# Side-chain swaps in a minibinder against ATP synthase subunit delta

An arginine near the N terminus of ATP synthase subunit delta from Solidesulfovibrio magneticus offers a binder both a charged tip and a long aliphatic stem. It belongs to a helical site where leucines, alanines and aromatic rings lie among mostly basic residues. The binder examined here is a 66-residue miniprotein that faces this site with its first and second helices.

Target sequence: MTGNIVARRYAKALFALAKKAGKKAPAEYGKDLEAFASVLEGSPDLLKVFANPIISADVKKSVLSGVAGKIGLKPMVINFLSLLADKDRLPCVLEVSALYRTLLDEAEGVMRGQLVTAFALADARQDQIKVKLEKQSGKKLVLSFAVDPSIIGGVVLKVGDKVLDASLRAQLEILKEQIKRGE

Starting binder sequence: PRKLSPEELIEYKEEKKEFEYLLDKIKKGEKITDLEKLLMMAFIIGAQNVYPDEIEEYIKELKEHQ

Predicted complex (target, then binder):
């Protein structure tokens, strides 16, 4: 809980700075944060190094520099991660990345969610559904697809804690009826 | 507004010293880096829910020197 509050501060501050840096910078910084977070999630030993308070910030920065060079992080992102190392908060980057994604989605008008169906949908059908929902709702959607045979009604859209507007809800009801009819 | 734990209060005091140092640099007309701006923004965002009156005064001071 305390870590969420700290990560939120840094995500908001970095996002604000990115908006001043240029039109493309918010998305570019977000991509870099996710790339670094992905490396940490895939390397428990690396995460242990960054989480160990006995290891100096200088050693952590040296390791960080090596990783940053291999994955090609933007200079401002490297500087931000170095700041987190100085504050002994580098593991918070996992939460910072997730919260930054939320800020970016809000700014770009992106609704990110999971469409759950009772039966698996072919990839082509998934693409058609995404395009149709975007076109009819006027929203940009980033959807993942999952199967849960136990759901009632044949389709559910999970959007975390976000409230769906009436236009999107209406399009989902149309989709539910189409799936029930086999269309 | 929420209350700070003992550990959070220690961190707050350290961050406040850092913030006031940077604010003094701005008042003297010195330039600060983008990373220093990030530190100041992060402090304001975190403290605004705990000490809103104090943060409002800091924001007024920043607007007067920007």
């Amino acid at each position: 809980m305390t870590g969420n509050i700290v990560a939120r501060r840094y995500a908001k501050a970095l996002f604000a700075l990115a908006k001043k840096a240029g039109k493309k910078a918010p998305a570019e910084y977000g991509k870099d944060l996710e790339a670094f977070a992905s490396v940490l999630e895939g390397s428990p030993d690396l995460l242990k190094v960054f989480a160990n308070p006995i290891i100096s910030a200088d050693v952590k920065k040296s390791v960080l520099s090596g990783v940053a060079g291999k994955i090609g992080l933007k200079p401002m992102v490297i500087n931000f991660l170095s700041l987190l190392a100085d504050k002994d908060r580098l593991p918070c980057v996992l939460e910072v990345s997730a919260l930054y994604r939320t800020l970016l989605d809000e700014a770009e008008g992106v609704m990110r969610g999971q469409l759950v169906t009772a039966f698996a949908l072919a990839d082509a059908r998934q693409d058609q559904i995404k395009v149709k929902l975007e076109k009819q709702s006027g929203k940009k959607l980033v959807l993942s697809f999952a199967v849960d045979p136990s759901i009632i009604g044949g389709v559910v859209l999970k959007v975390g804690d976000k409230v769906l507007d009436a236009s999107l809800r209406a399009q989902l009801e149309i989709l539910k009826e189409q799936i029930k009819r086999g269309e | 507004p929420r209350k700070l734990s003992p550990e959070e209060l220690i961190e707050y005091k350290e961050e406040k010293k850092e913030f006031e140092y940077l604010l003094d640099k701005i008042k003297k007309g010195e330039k600060i880096t983008d990373l220093e701006k990030l530190l100041m923004m992060a402090f304001i965002i975190g403290a605004q829910n705990v000490y809103p009156d104090e943060i409002e005064e800091y924001i007024k001071e920043l607007k007067e020197h920007q």

All structures and binding outcomes described here come from computational prediction, and none has been measured. Each trial applies one or more swaps to the reference, meaning the best design up to that point, and is compared with it.

## Helix 2 and the surface around target L83

Trial 1 makes the swap F43→Q in binder helix 2, and predicted affinity is much lower. F43 has no persistent contact with the target in the starting design, yet the glutamine variant cannot be placed on the target with confidence. Direct contacts do not explain the loss. One possibility is that the aromatic ring supports the binder's own fold in a way that a polar amide cannot. The starting design remains the reference.

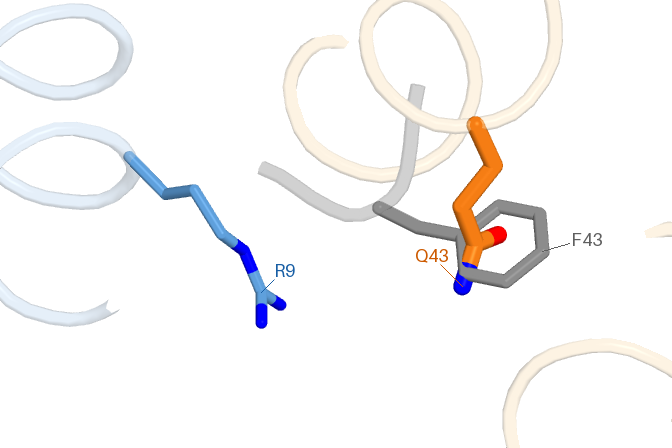
F43→Q near target R9, with the variant overlaid on the earlier pose, the old side chain in gray, the new one in orange and target residues in blue. Here and below, any dashes link polar atoms that lie close in one sampled model; the text counts only contacts that most of the models share.

Trial 2 introduces L35→K, also in helix 2, and predicted binding is greatly improved. The leucine rests against target N79 and L83. Lysine keeps those contacts, adds packing and a hydrogen bond with target S82, and forms a salt bridge with target D86. It probably suits this position because its methylene chain stands in for leucine while its amino group reaches polar partners, a benefit that appears to outweigh the nearby positive charge of target K61.

Binder L38 also shifts from target Y10 and A13 toward M76 and N79, and binder M41 leaves target L17. The K35 variant becomes the reference.

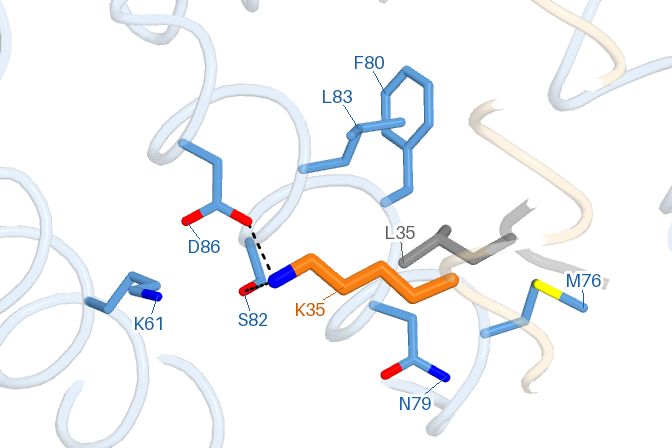
L35→K among target K61, N79, S82, L83 and D86.

Trial 3 combines L39→F and A47→Y in helix 2, and the pair is favored by the calculation. L39 contacts only target L83, whereas the larger phenylalanine also reaches K87, plausibly lying along its aliphatic stem. A47 has no lasting target contact, and the tyrosine only grazes target R9. Elsewhere, binder E15 exchanges its salt bridge to target R89 for one to K87, binder E18 loses its bridge to K87, and binder I45 moves off target R9. Neither swap is tested alone, so the gain belongs to the pair. Both join K35 in the new reference.

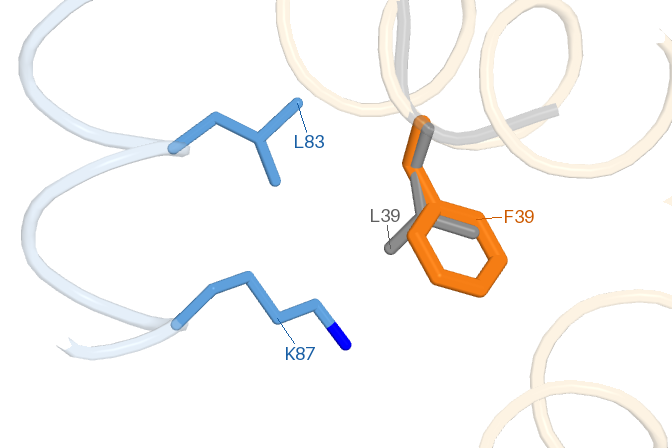
L39→F beside target L83 and K87.

Trial 4 tests D34→L near the start of helix 2, and predicted binding is essentially unchanged. The aspartate lies against target M76, and leucine touches both M76 and N79. Trading a charge for extra nonpolar contact brings no evident benefit here, so the reference keeps D34.

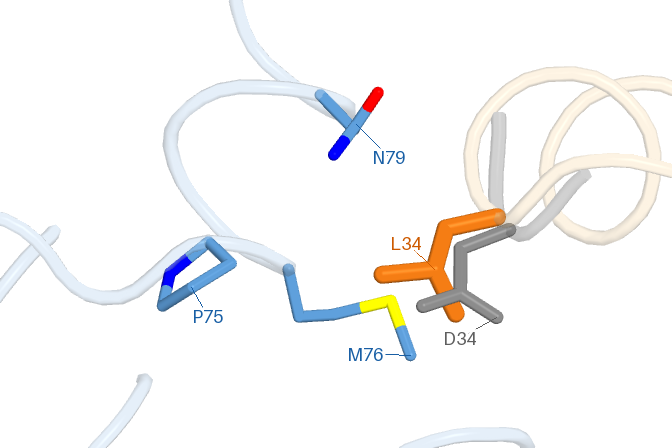
D34→L with target P75, M76 and N79.

Trial 5 pairs F39→Y with I45→R, giving what is expected to be a weaker binder. Tyrosine retains the contact with target L83 but loses the one that phenylalanine makes with K87. Arginine preserves the contacts of isoleucine with target K12 and A13 and extends to R9, which places a positive charge beside basic side chains. Either that repulsion or the added hydroxyl at position 39 could be responsible, and neither swap is kept.

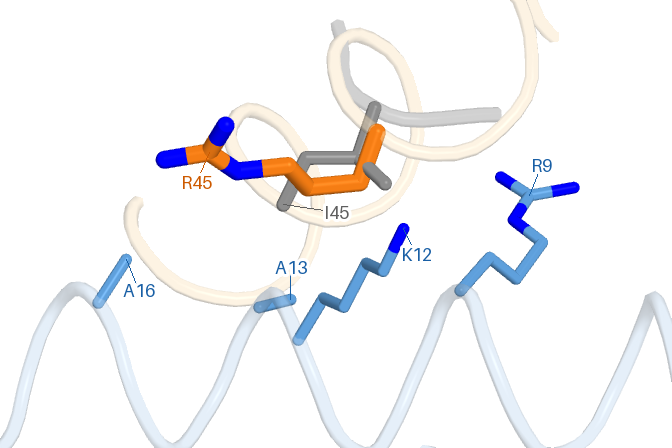
I45→R facing target R9, K12, A13 and A16.

## Charged positions on both binder helices

In trial 6, E15→Y in helix 1 accompanies K35→P in helix 2, and the combination is strongly disfavored by the calculation. No reliable bound arrangement emerges. In the reference, E15 pairs with target R9 and K87, while K35 engages the patch around target S82 and D86. The swaps remove both charges, and proline may also distort the helix, although this trial cannot separate those effects. The reference stands.

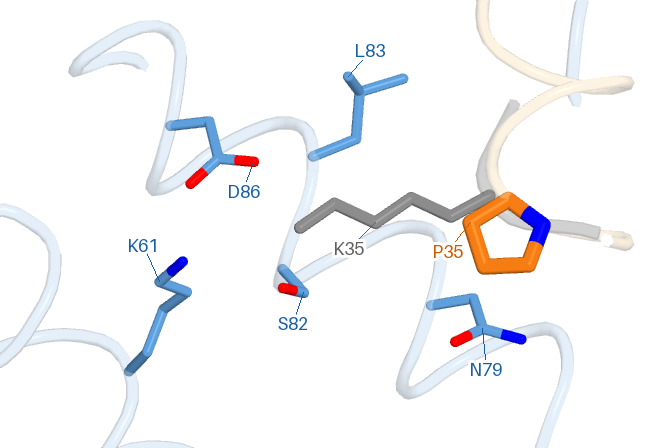
K35→P overlaid on the earlier pose, with target K61, N79, S82, L83 and D86.

Trial 7 shortens a helix 1 side chain with E15→D, leaving predicted affinity about the same. Aspartate forms the same salt bridges to target R9 and K87 as glutamate. These long, flexible partners can presumably adjust to a shorter side chain that still carries a carboxylate. E15 stays in the reference.

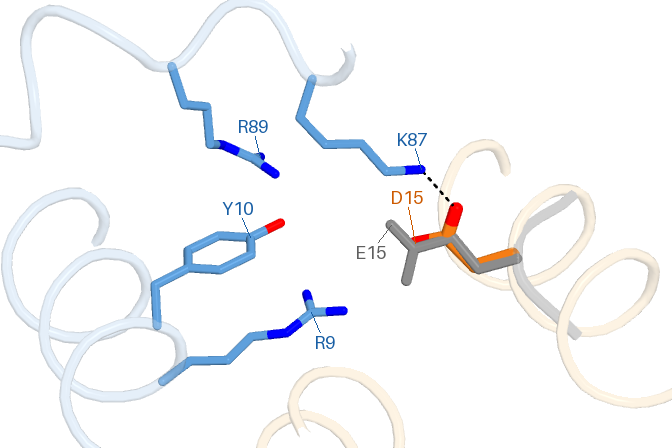
E15→D among target R9, Y10, K87 and R89.

Trial 8 applies K35→M and F39→V, and predicted binding is reduced. Methionine sits against target N79, F80 and L83 but lacks the lysine's hydrogen bond to S82 and salt bridge to D86. Valine touches target L83 and falls short of K87.

Several other contacts return to their starting pattern: binder E15 pairs with target R89 in place of K87, binder E18 regains K87, and binder L38 turns from target M76 and N79 back to Y10. Lost polar bonds and a smaller side chain at position 39 may both contribute, and the variant is set aside.

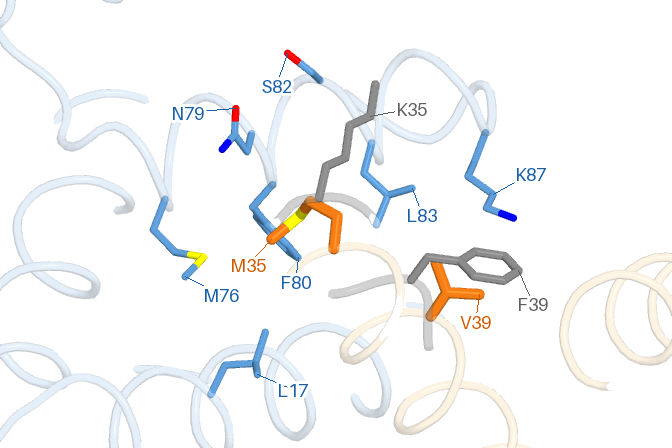
K35→M and F39→V against target N79, F80, S82, L83 and K87.

## The surface around target A13 and A16

Trial 9 places aromatic residues in helix 2 through D34→F and M41→W, and predicted affinity is far lower. Phenylalanine keeps the aspartate's contact with target M76 and adds L17. Tryptophan covers target A13 and A16, as methionine does, and extends to L17 and K20.

These additions come with rearrangements elsewhere. Binder K35 loses target N79, binder L38 loses target M76, and binder E15 switches from target K87 to R89, while binder E18 and I45 pick up target K87 and R9, respectively. The bulky rings may keep helix 2 from seating as before, though the effect cannot be assigned to either one. Both swaps are dropped.

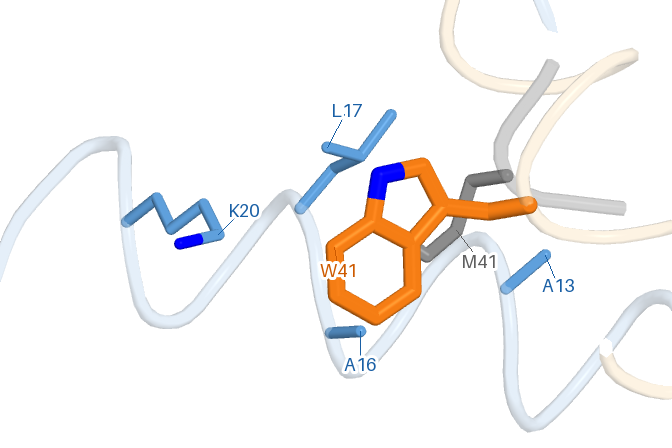
M41→W over target A13, A16, L17 and K20.

Trial 10 makes the single swap I45→F, which the calculation neither favors nor disfavors. Isoleucine meets target K12 and A13, and the ring spreads further to R9 and A16. Binder M41 meanwhile gives up target A16 for L17. There seems to be room for a larger hydrophobic group at position 45 but little reward for it, and I45 is retained.

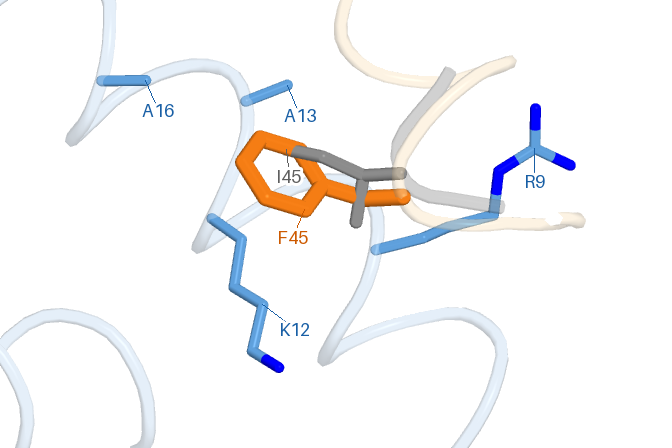
I45→F alongside target R9, K12, A13 and A16.

## The basic patch and neighboring nonpolar contacts

Trial 11 turns to helix 1 with E11→F, and the variant is expected to be a weaker binder. E11 forms a salt bridge with target R89, whereas phenylalanine finds no stable partner. Binder E15 also loses target K87, and the backbone of binder A42 loses its hydrogen bond to target R9. New contacts from binder E18 to K87 and from binder I45 to R9 apparently do not compensate. The acid at position 11 probably helps align the binder on this basic patch, and it is kept.

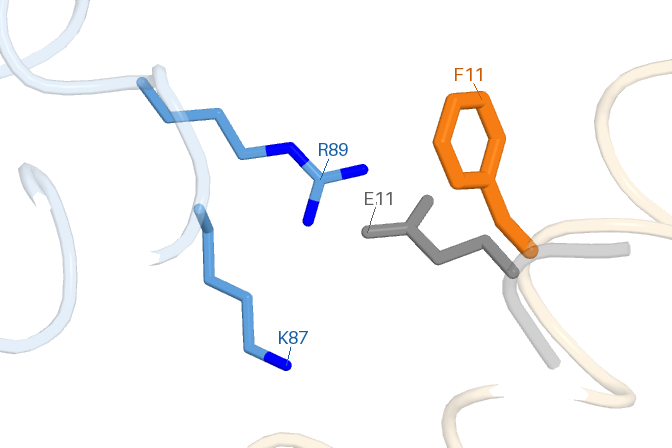
E11→F near target K87 and R89.

Trial 12 combines E15→W with D34→A, and predicted binding is sharply reduced. The swaps remove the carboxylate that bridges target R9 and K87 and trim the side chain that meets target M76. The variant has no dependable position on the target, so its contacts cannot be read. Because position 34 tolerates leucine in trial 4, the loss of E15 is the likelier cause, although alanine is not tested alone. Neither swap carries forward.

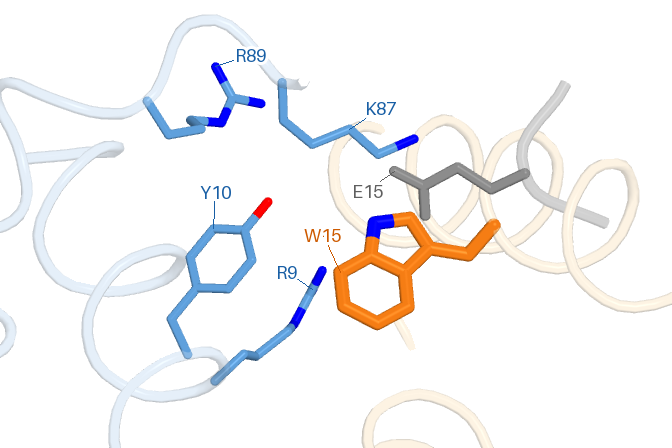
E15→W with target R9, Y10, K87 and R89.

With I45→M in trial 13, predicted affinity shows no appreciable change. Methionine keeps the contacts with target K12 and A13 and adds R9, while binder M41 gains target L17. Together with trial 10, this suggests that position 45 accepts nonpolar side chains of quite different shapes. The reference keeps isoleucine.

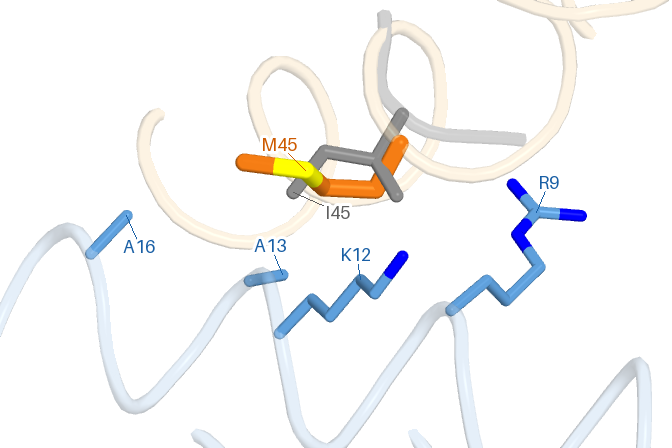
I45→M beside target R9, K12, A13 and A16.

Trial 14 introduces L38→P and F43→A, and the result is expected to be a much weaker binder. In the reference, L38 nestles among target L14, L17, M76, N79 and F80, while F43 only brushes target R9. The calculation finds no convincing complex for the variant. Proline would be expected to disrupt both this packing and helix 2 itself, but trial 1 shows that replacing F43 can be costly alone, so either swap may suffice. Both are discarded.

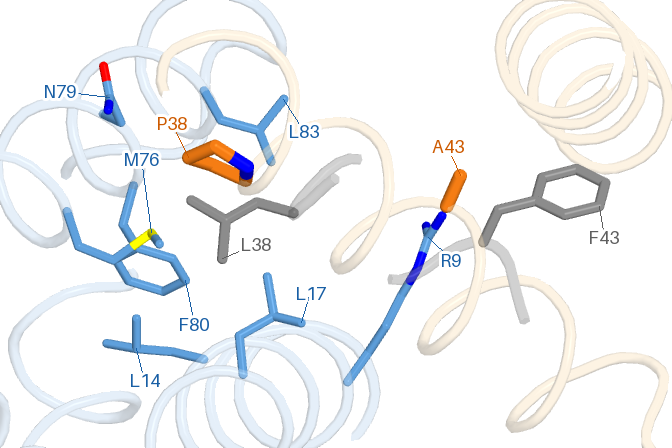
L38→P and F43→A overlaid on the earlier pose, with target R9, L14, L17, M76, N79, F80 and L83.

Trial 15 tests E15→Y by itself, and it is heavily disfavored by the calculation. With a neutral ring replacing the acid that pairs with target R9 and K87, the binder's placement becomes uncertain. This swap is therefore enough to cause a large loss without the proline of trial 6. Since aspartate is tolerated, negative charge is the likely requirement, although aromatic bulk may also do harm. E15 remains.

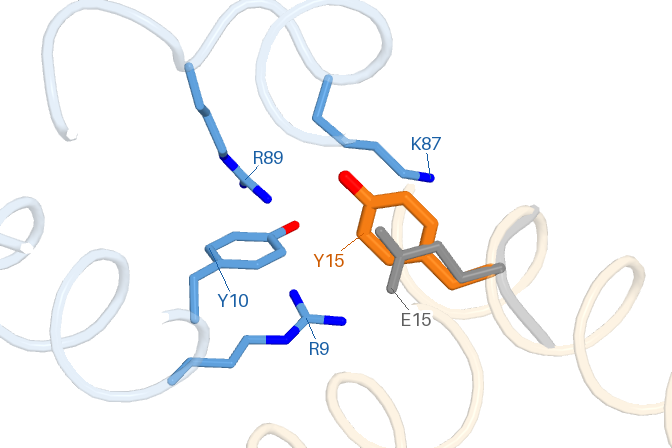
E15→Y superimposed on the earlier pose, among target R9, Y10, K87 and R89.

Trial 16 makes the swap E18→Y one turn further along helix 1, and predicted binding is about the same. E18 has only marginal contact with target K87 in the reference, and tyrosine makes no sustained contact at all. Binder E11 gains a salt bridge to K87, while binder F39 loses its contact with that residue. The acid at position 18 thus appears dispensable, but the swap offers no advantage and is not adopted.

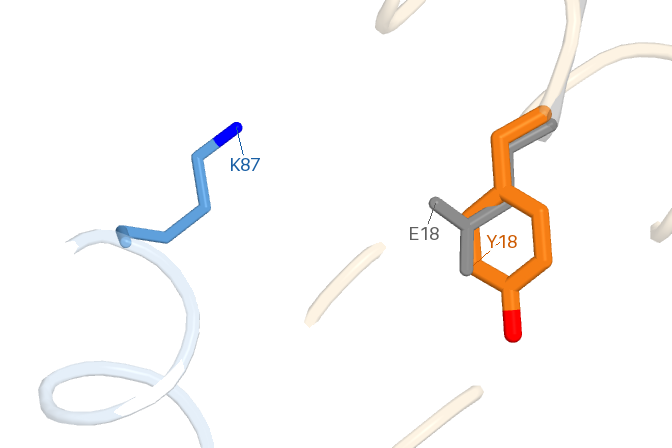
E18→Y next to target K87.

## The interface as a whole

The best design overall is the reference established in trial 3, which carries L35→K, L39→F and A47→Y. Its predicted affinity is much higher than that of the starting design, and its interface is modelled with confidence.

Final binder sequence: PRKLSPEELIEYKEEKKEFEYLLDKIKKGEKITDKEKLFMMAFIIGYQNVYPDEIEEYIKELKEHQ

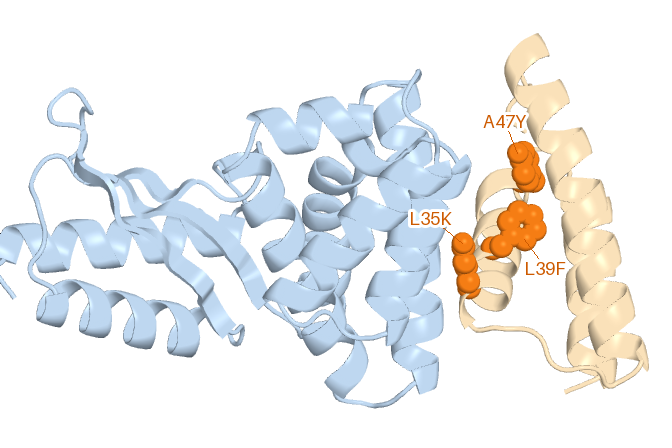
The final complex, with the target in pale blue, the binder in pale orange and the side chains that differ from the start as orange spheres.

The predictions favor a binder that lays a largely nonpolar helix across the site. Binder L38 fills the hydrophobic patch around target L14, L17 and F80, while binder M41 and I45 cover the surface around target A13. The small binder residue A42 sits against target Y10, with its backbone hydrogen-bonded to R9. At position 35, lysine is strongly preferred to leucine, probably because it combines packing on target L83 with polar bonds to S82 and D86. Phenylalanine at position 39, spanning target L83 and K87, is favored in combination with tyrosine at 47.

On helix 1, the predictions favor acids facing target R9, K87 and R89: glutamate at position 11, and glutamate or aspartate at 15. They also favor keeping binder F43, despite its slight contact with the target. Tyrosine at 18, leucine at 34, and phenylalanine or methionine at 45 are tolerated without gain.

The calculation argues against aromatic residues in place of the acids at 11 and 15. On the less direct evidence of paired swaps, it also disfavors proline in helix 2, arginine at 45 with tyrosine at 39, methionine at 35 with valine at 39, and large rings at both 34 and 41. On this target, touching more of the surface does not by itself raise predicted affinity.